# What a DUF2283 domain-containing protein asks of an antibody: a walk through the interface

The target is a DUF2283 domain-containing protein from Actinomycetes.

Target sequence: MRTTFDAEADAVYMAPVPEIAPGRSARNEVVETSGGTVVFDFDQAGMLLGVEVLGATNLLSGAFLAGAERIDQQ

Starting antibody, heavy-chain and light-chain variable domains, each numbered sequentially from its own first residue: VH: EVQLVESGGGLVQPGGSLRLSCAASGFSVSIFAIHWVRQSPGKGLEWVARINLQEDDTRYADSVKGRFTISADTSKNTAYLQMNSLRAEDTAIYYCSRGSRLLTNLLAYWGQGTLVTVSS VL: DIQMTQSPILLSASVGDRVTITCRASQDVENQLAWYQQRTNGSPRLLIYSASNLASGVPSRFSGSRSGTDFTLTISSLQPEDEADYYCQQTKDLPVTFGAGTKVEIK

A model of the two together, with the target as the first chain:
């Protein structure tokens, strides 16, 4: 599972596989919370491709974020 | 650092053509959707086009369909807007913008813009 | 297409004032509404996403709310650096559409 953190956007993306799955995304499910938004991405067969967390510093622990790959750095 | 840098704007006559570039850094254009949005005194902010290589999808505003083509070169990490049959009403500052990873229409990052003036 | 009707067009207020900008969608967009700030000679900057969530680095004096298809951006205590144009945008459907903008001036 690959987890990336864009601290500038306060966004985390988590995927079960390391590779990008071009053309597979078919449907999103969006969950609104008071601290941010969680988006689930599914393929046509209903398999979960990935999860995006907006408001990551509100919804995810500091320990979890510290272990994520930073993509917003220089 | 996520950055978007537009270039290619300039003065062009009606009926002419121009190609804008959006050089991206800090992320891959093969993964995140890129939008072109233009801004003019008469029409404010107006969405123009989106390319989403993850979905193999391109979309255009009705006002530009058949005249503009959005594309991307993943080896240069750059998106393009080819503008043909330009009209005076296409005069605007053109911004490129990036969606979030899954909320592709949420315009989280914007470039500095490039001016296109269509005048005889 | 979803039309976004934004008001007022021009708002003049003093430092410390509470200011409110409204935006109405022509059809249901759920919480898929963003607010942007654009300072003179600058690019748009995301302030609020999903109607009420504060974007990273945005001061807590900014807030957003929703009632049905009516959306509100509030600046609880206007600061000199808040002088700018403000735009709402629905993020639900293409073509994504923007309000006409609100110019906020400091008296």
């Amino acid at each position: 599972m690959r987890t990336t953190f864009d601290a500038e956007a306060d966004a985390v993306y988590m995927a079960p596989v390391p590779e990008i799955a071009p053309g597979r995304s078919a449907r999103n499910e969006v969950v609104e919370t008071s601290g941010g938004t969680v988006v689930f991405d599914f393929d046509q067969a209903g398999m979960l491709l990935g999860v995006e967390v907006l408001g990551a510093t509100n919804l995810l622990s500091g320990a979890f974020l510290a272990g994520a790959e930073r993509i917003d750095q220089q | 650092e996520v950055q978007l840098v537009e270039s290619g704007g300039g003065l062009v006559q009606p009926g002419g053509s121009l190609r804008l570039s959006c050089a991206a850094s800090g992320f891959s254009v093969s993964i995140f959707a890129i939008h072109w949005v233009r801004q003019s005194p008469g029409k404010g902010l107006e969405w123009v086009a989106r390319i989403n290589l993850q979905e193999d999808d391109t979309r255009y505003a009705d006002s530009v369909k058949g005249r503009f083509t959005i594309s991307a070169d993943t080896s240069k990490n750059t998106a393009y807007l080819q503008m043909n049959s330009l009209r005076a009403e296409d005069t605007a500052i053109y911004y490129c913008s990036r969606g979030s990873r899954l909320l592709t229409n949420l315009l989280a990052y914007w470039g500095q813009g490039t001016l296109v003036t269509v005048s005889s | 297409d979803i039309q976004m009707t934004q008001s007022p067009i021009l708002l003049s207020a003093s430092v410390g004032d509470r200011v409110t900008i409204t935006c109405r969608a022509s059809q249901d967009v759920e919480n898929q509404l963003a607010w942007y700030q654009q300072r003179t000679n600058g690019s748009p900057r995301l302030l609020i996403y999903s109607a009420s969530n504060l974007a990273s680095g945005v001061p807590s004096r900014f807030s957003g709310s929703r009632s049905g298809t009516d959306f509100t951006l509030t600046i609880s205590s206007l600061q000199p650096e808040d002088e700018a144009d403000y735009y709402c945008q629905q993020t639900k459907d293409l073509p994504v559409t923007f309000g006409a903008g609100t110019k906020v001036e400091i008296k």

Every structure and outcome below was computed, not measured, so real binding could differ from these predictions.

## The light-chain rim and heavy-chain Y109

The first step was the light-chain mutation N31Q, in CDR-L1. Predicted affinity was essentially unchanged, and the working design stayed as it was. N31 had packed against target E32, on a strand, and the glutamine did the same. Light-chain S50 also picked up a hydrogen bond to E32. Both residues carry an uncharged amide and differ only modestly in length, which probably explains the tie.

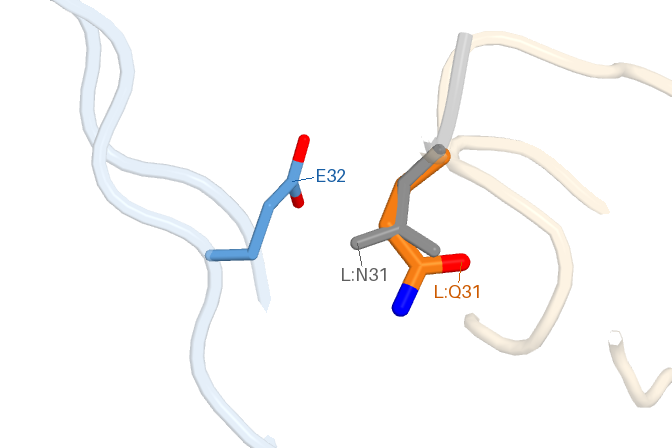
Light-chain N31Q beside target E32, with the old side chain in gray, the new one in orange and the target residue in blue. These views use one predicted model apiece and draw its polar contacts as dashes; the text goes by what most predictions agree on, which may be fewer bonds.

Next came two heavy-chain mutations in CDR-H3, L106V and Y109I. Together they were predicted to impair binding, so neither was kept. Y109 had hydrogen-bonded to target D6 and to the backbone of A9, while packing on E8 and A9. I109 kept only a marginal contact with E8. L106 had grazed target L54, and V106 made no lasting contact. Isoleucine's side chain cannot hydrogen-bond, a likely part of the loss, though the pair was never separated.

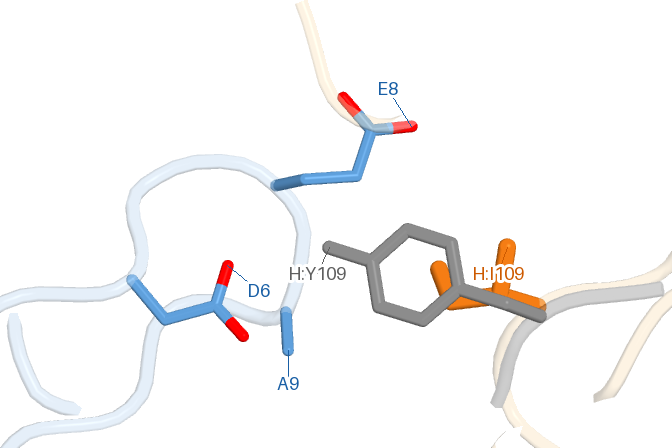
Heavy-chain Y109I, shown with target D6, E8 and A9.

The third step paired heavy-chain Y109R with light-chain S56G, in CDR-L2. Predicted binding was weaker, and the working design was retained. R109 formed salt bridges with target D6 and E8, but the contacts to A9 disappeared. G56 also gave up the hydrogen bond that the S56 side chain had made to the backbone of E8. Attraction between opposite charges apparently did not make up for the combined losses; how much each mutation contributed is unknown.

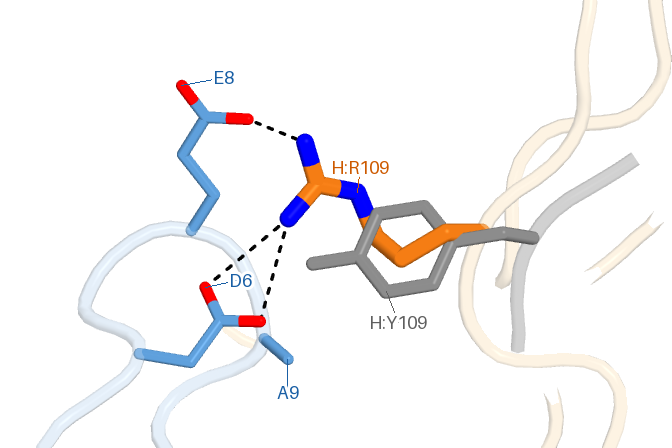
Heavy-chain Y109R, shown with target D6, E8 and A9.

## Light-chain positions 49 and 50, and heavy-chain CDR-H1

Two neighboring light-chain mutations followed, Y49F and S50K. Predicted affinity was far lower, and both were dropped. In the working design, the Y49 side chain packed on target L54 and hydrogen-bonded to the backbone of L54 and G55, while S50 hydrogen-bonded to T37. The modelling gave no trustworthy placement for the double mutant, so its contacts cannot be read. Phenylalanine keeps tyrosine's ring but lacks its hydroxyl, which may have mattered; the share due to K50 is unresolved.

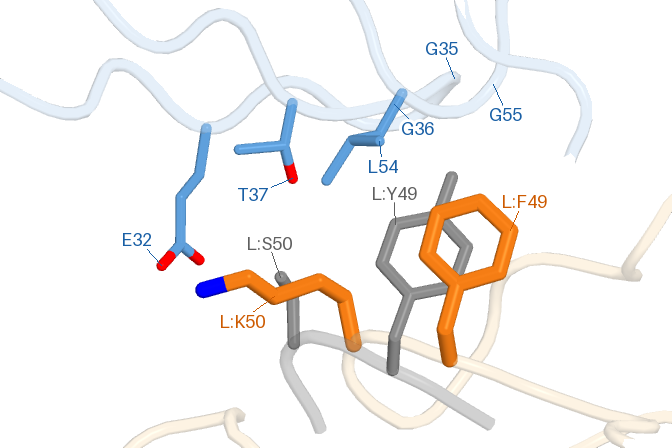
Light-chain Y49F and S50K, shown with target E32, G35, G36, T37, L54 and G55.

At the heavy chain's CDR-H1, the mutation I31K left predicted binding about level, and it was not carried forward. I31 had made no steady contact with the target. K31 formed a salt bridge with target E19 but also sat near the positively charged target R2, and the salt bridge between heavy-chain R98 and target D6 was lost. The new attraction may simply have been offset by the repulsion and the lost bridge.

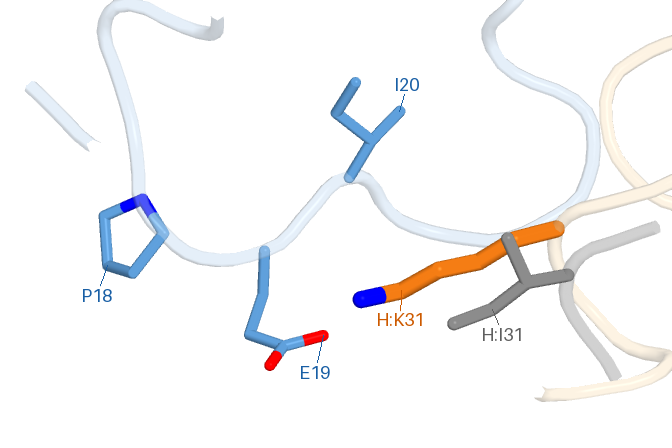
Heavy-chain I31K, shown with target P18, E19 and I20.

Light-chain S50 was then revisited alone, with S50R. No real change in affinity was predicted, and serine stayed. R50 packed on target E32 and T37 and made a salt bridge with E32, but S50's hydrogen bond to T37 was gone. Nearby, light-chain N31 exchanged its packing on E32 for a hydrogen bond, and light-chain N53 no longer packed on G36. The new charge pairing probably balanced these losses. It also suggests that a positive charge at position 50 is not harmful in itself.

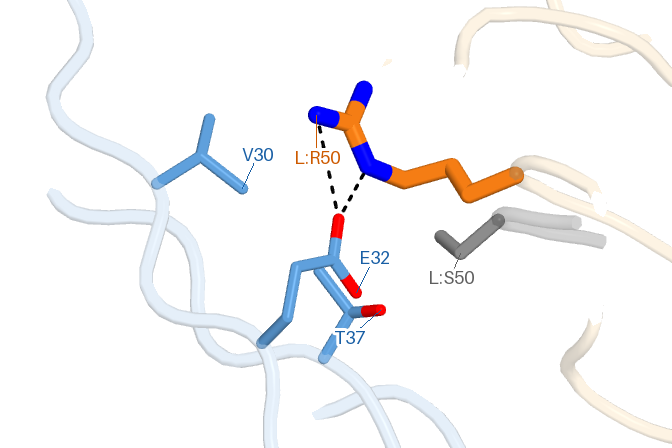
Light-chain S50R, shown with target V30, E32 and T37.

## Charge and shape along CDR-H3

This step combined two heavy-chain mutations, R98E and Y109K. The pair was predicted to destabilize the complex severely, and the working design did not change. R98 had formed a salt bridge with target D6, and Y109 had bonded to D6 and A9. No reliable arrangement of the mutated complex emerged. E98 would place a negative charge where the working design met the negative D6, a plausible source of trouble, but K109 was changed at the same time.

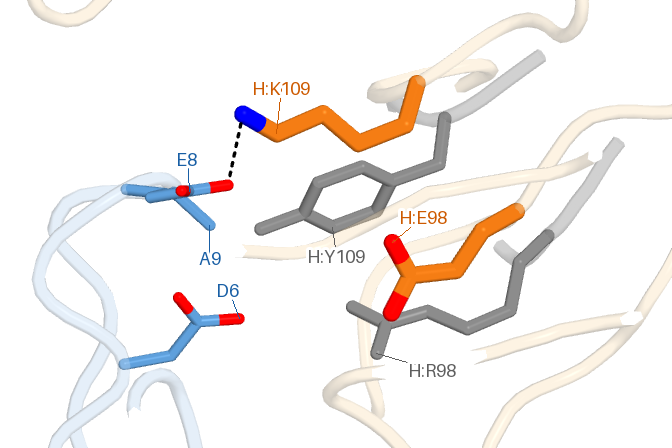
Heavy-chain R98E and Y109K, shown with target D6, E8 and A9.

Heavy-chain Q54F, in CDR-H2, was tried together with heavy-chain Y109R. Predicted affinity decreased, and both were set aside. F54 packed on target I20 and preserved the backbone-to-backbone hydrogen bond with G23. R109 packed on E8 and formed a salt bridge with it, but the tyrosine's contacts with D6 and A9 were missing. The added greasy contact seemingly could not rescue the pair, though the result does not show whether F54 helped or hurt.

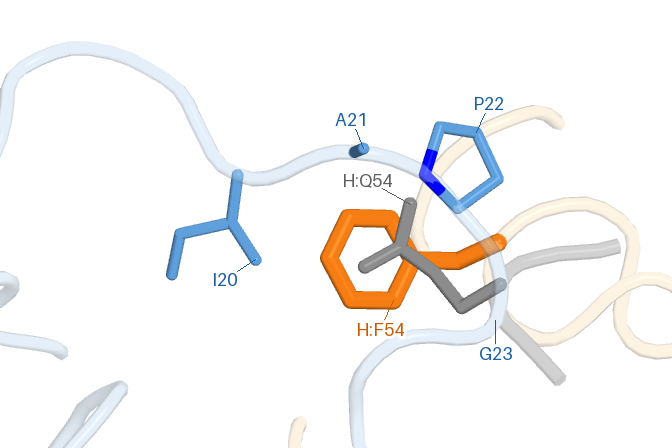
Heavy-chain Q54F, shown with target I20, A21, P22 and G23.

A single heavy-chain mutation came next, R101S, in the middle of CDR-H3. It was predicted to weaken binding greatly, so arginine remained. R101 had packed on target Y13 and E52, and its backbone had hydrogen-bonded to E52. No dependable pose was available for S101. Serine is much shorter and carries no charge, so losing arginine's reach and its positive charge beside the negative E52 is a reasonable suspect.

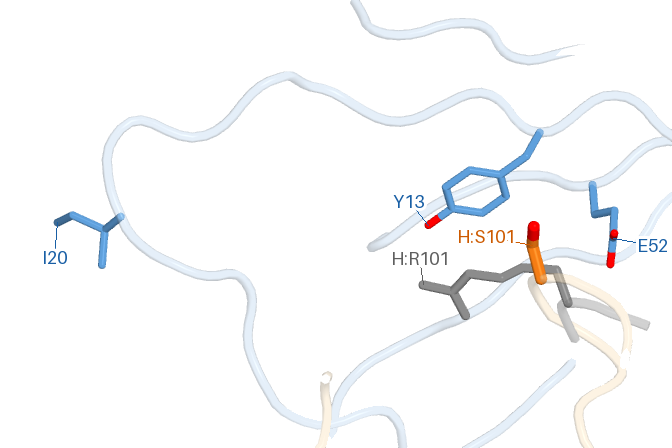
Heavy-chain R101S, shown with target Y13, I20 and E52.

## CDR-H2 beside the target's 23–25 loop, and the center of CDR-H3

Two heavy-chain CDR-H2 mutations, L53P and E55R, were made together. Predicted affinity was higher, and both entered the working design. L53 had made no steady contact, and E55 had only brushed target G23 and S25. Now P53 shared a backbone-to-backbone hydrogen bond with G23, R55 packed on S25, and heavy-chain Q54 added backbone pairings with R24 and S25. Heavy-chain R101 also hydrogen-bonded to Y13. In exchange, R98 lost its salt bridge with D6, and Y109 lost its packing on E8 and its bond to the A9 backbone. The fuller backbone pairing may have outweighed those losses, but the two mutations cannot be ranked.

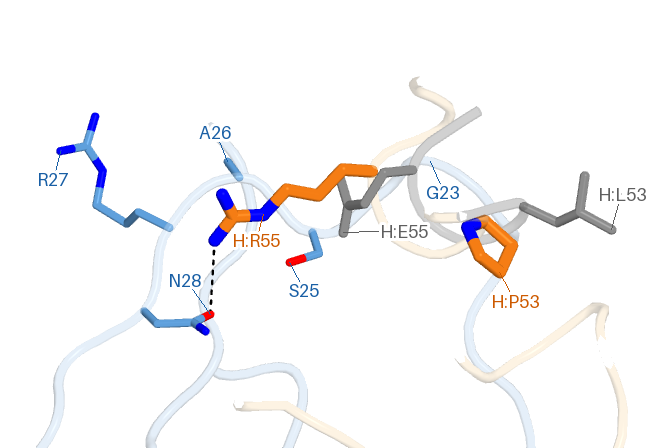
Heavy-chain L53P and E55R, shown with target G23, S25, A26, R27 and N28.

Against this new working design, heavy-chain L102I was combined with light-chain Y49V. The predicted binding was weaker, and neither was adopted. I102 still packed on target Y13, V39, D41, V51 and E52, but its backbone lost the hydrogen bond to N28. V49 still packed on L54 without the tyrosine's hydrogen bond to the G55 backbone. Valine's side chain cannot form such a bond, which may account for part of the decline; the role of I102 remains open.

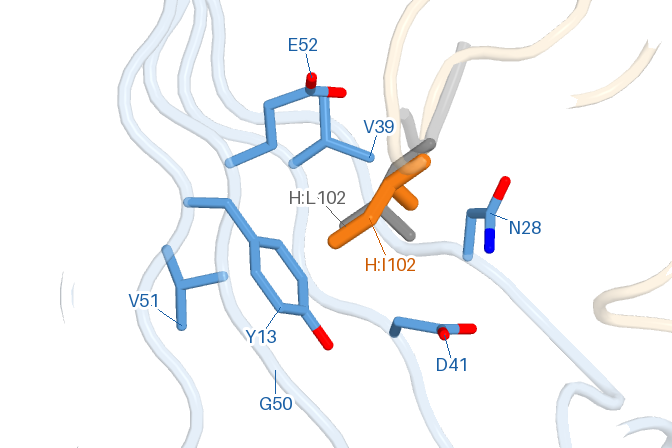
Heavy-chain L102I, shown with target Y13, N28, V39, D41, G50, V51 and E52.

Heavy-chain position 101 was tested again with R101T. Predicted affinity fell sharply, and R101 was retained. T101 still packed on Y13, kept the backbone hydrogen bond to E52 and even added another hydrogen bond to E52, while the salt bridge from R98 to D6 returned. The listed contacts therefore do not explain the size of the drop. Like serine, threonine is short and uncharged, so the loss of arginine's length and charge remains the likeliest common thread.

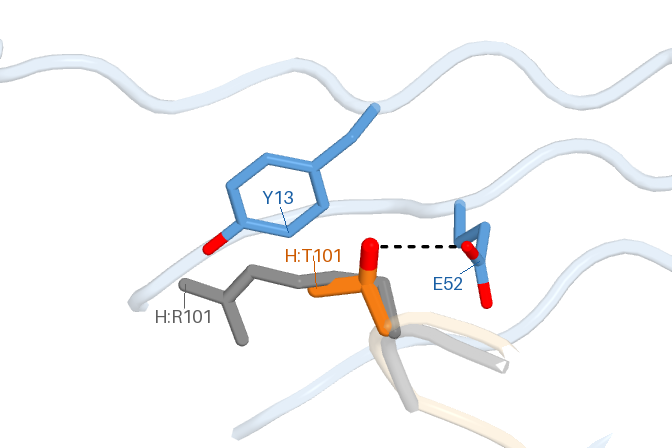
Heavy-chain R101T, shown with target Y13 and E52.

## Fine adjustments in CDR-H2 and CDR-L2

The heavy-chain mutation Q54N was predicted to improve binding and joined the working design. N54 kept all three backbone-to-backbone hydrogen bonds, with target G23, R24 and S25. The R55 side chain gained a hydrogen bond to the S25 backbone, although R101 lost its hydrogen bond to Y13 and its packing on E52. Asparagine is the shorter of two similar amides, and that trim may suit this close backbone pairing. The mixed contact changes leave the reason uncertain.

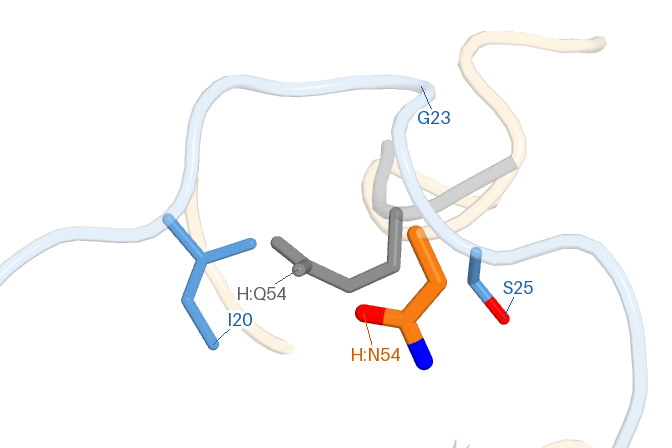
Heavy-chain Q54N, shown with target I20, G23 and S25.

In the light chain's CDR-L2, N53H also gave stronger predicted binding and was carried forward. N53 had packed on target G36 and hydrogen-bonded to T37. H53 gave up the T37 bond but formed hydrogen bonds with E32 and with the backbone of T33 and G36, while packing on S34 and G36. Elsewhere, heavy-chain D56 began packing on P22, and R55 lost its bond to S25. Histidine's larger, polar aromatic ring probably helped it serve more partners at once.

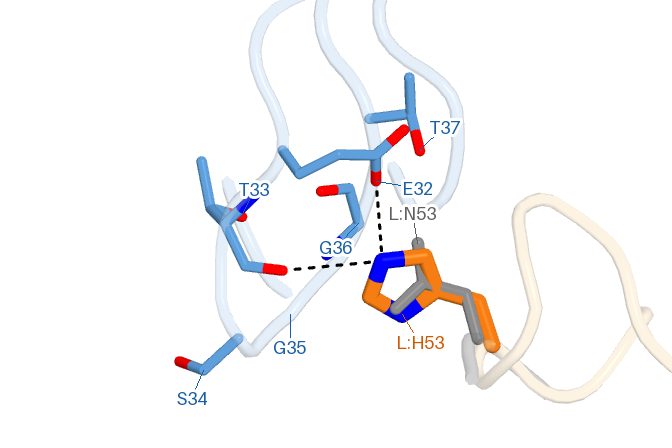
Light-chain N53H, shown with target E32, T33, S34, G35, G36 and T37.

Light-chain position 49 was then examined by itself, with Y49K. Predicted affinity was lower, and tyrosine was kept. K49 abandoned the packing on L54 and the bond to the G55 backbone, and hydrogen-bonded instead to the backbone of A9. Light-chain S50 and H53 both lost their hydrogen bonds to E32, and D56 lost its packing on P22, though R55 regained its bond to S25. Replacing an aromatic ring with a flexible charged chain seems a poor exchange beside the greasy L54.

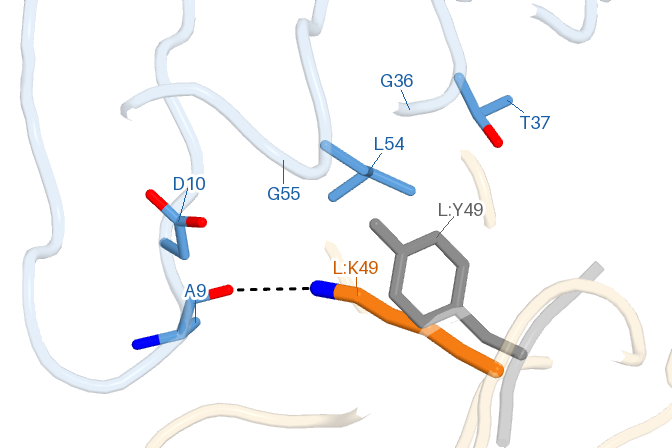
Light-chain Y49K, shown with target A9, D10, G36, T37, L54 and G55.

## The end of CDR-H3

Heavy-chain A108F was paired with light-chain A51G, in CDR-L2. The pair was predicted to stabilize the complex, and both mutations were accepted. A108 had made no steady contact; F108 packed on target A9 and L54. Position 51 touched nothing steadily before or after the change. Light-chain S56 lost its hydrogen bond to the E8 backbone. The large aromatic surface added at 108 is the likelier source of the gain, but G51 was never tested separately.

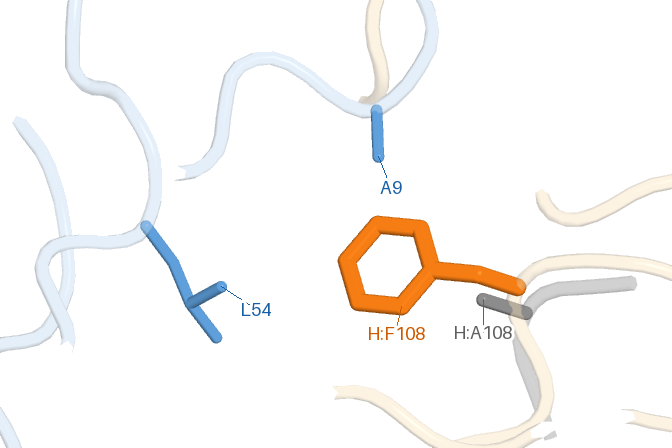
Heavy-chain A108F, shown with target A9 and L54.

This last working design was the best overall, with predicted affinity far higher than the starting antibody's. It combined heavy-chain L53P, Q54N, E55R and A108F with light-chain A51G and N53H.

Final antibody, heavy-chain and light-chain variable domains: VH: EVQLVESGGGLVQPGGSLRLSCAASGFSVSIFAIHWVRQSPGKGLEWVARINPNRDDTRYADSVKGRFTISADTSKNTAYLQMNSLRAEDTAIYYCSRGSRLLTNLLFYWGQGTLVTVSS VL: DIQMTQSPILLSASVGDRVTITCRASQDVENQLAWYQQRTNGSPRLLIYSGSHLASGVPSRFSGSRSGTDFTLTISSLQPEDEADYYCQQTKDLPVTFGAGTKVEIK

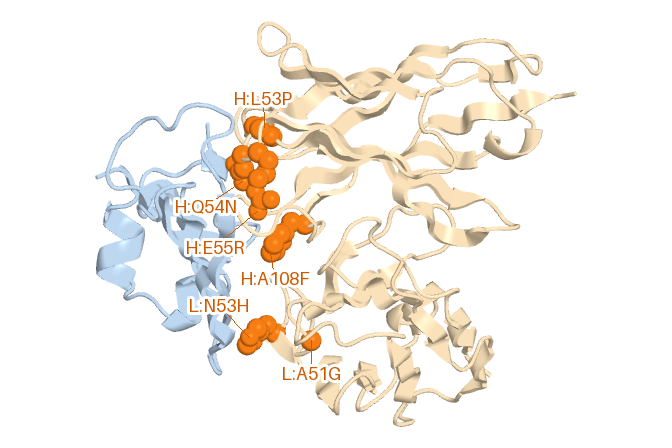
The whole final complex, with the target in pale blue, the antibody in pale orange and the side chains that differ from the start as orange spheres.

## What this target wants from a binder

The predictions favor a long, positively charged arginine at heavy-chain 101, near target Y13 and E52. Both short, uncharged replacements were heavily penalized. Beside it, L102 fills a largely greasy patch around Y13, V39 and V51; isoleucine there was tested only alongside another mutation, so its cost is uncertain.

Near target D6, E8 and A9, they favor tyrosine at heavy-chain 109, which combines an aromatic ring with hydrogen bonding. Isoleucine, arginine and lysine all appeared in weaker designs, but always with a partner mutation. Keeping R98 positive opposite D6 looks prudent, though its reversal was also tested only in a pair.

Along the target's 23–25 loop, the favored CDR-H2 has P53, N54 and R55, with backbone pairing as its common feature. On the light chain, Y49 suits L54 and G55: lysine alone was worse, and phenylalanine and valine were worse in combinations. H53 adds polar contacts around E32 to G36, while positions 31 and 50 tolerated the single changes tried. An aromatic residue at heavy-chain 108 appears useful against A9 and L54.

The main things to avoid are shortening R101 and giving up Y49's mix of ring and hydrogen bonding. A new salt bridge is no guarantee of gain either: those at heavy-chain 31 and light-chain 50 brought no predicted improvement, and those at heavy-chain 109 came in designs predicted to bind less well.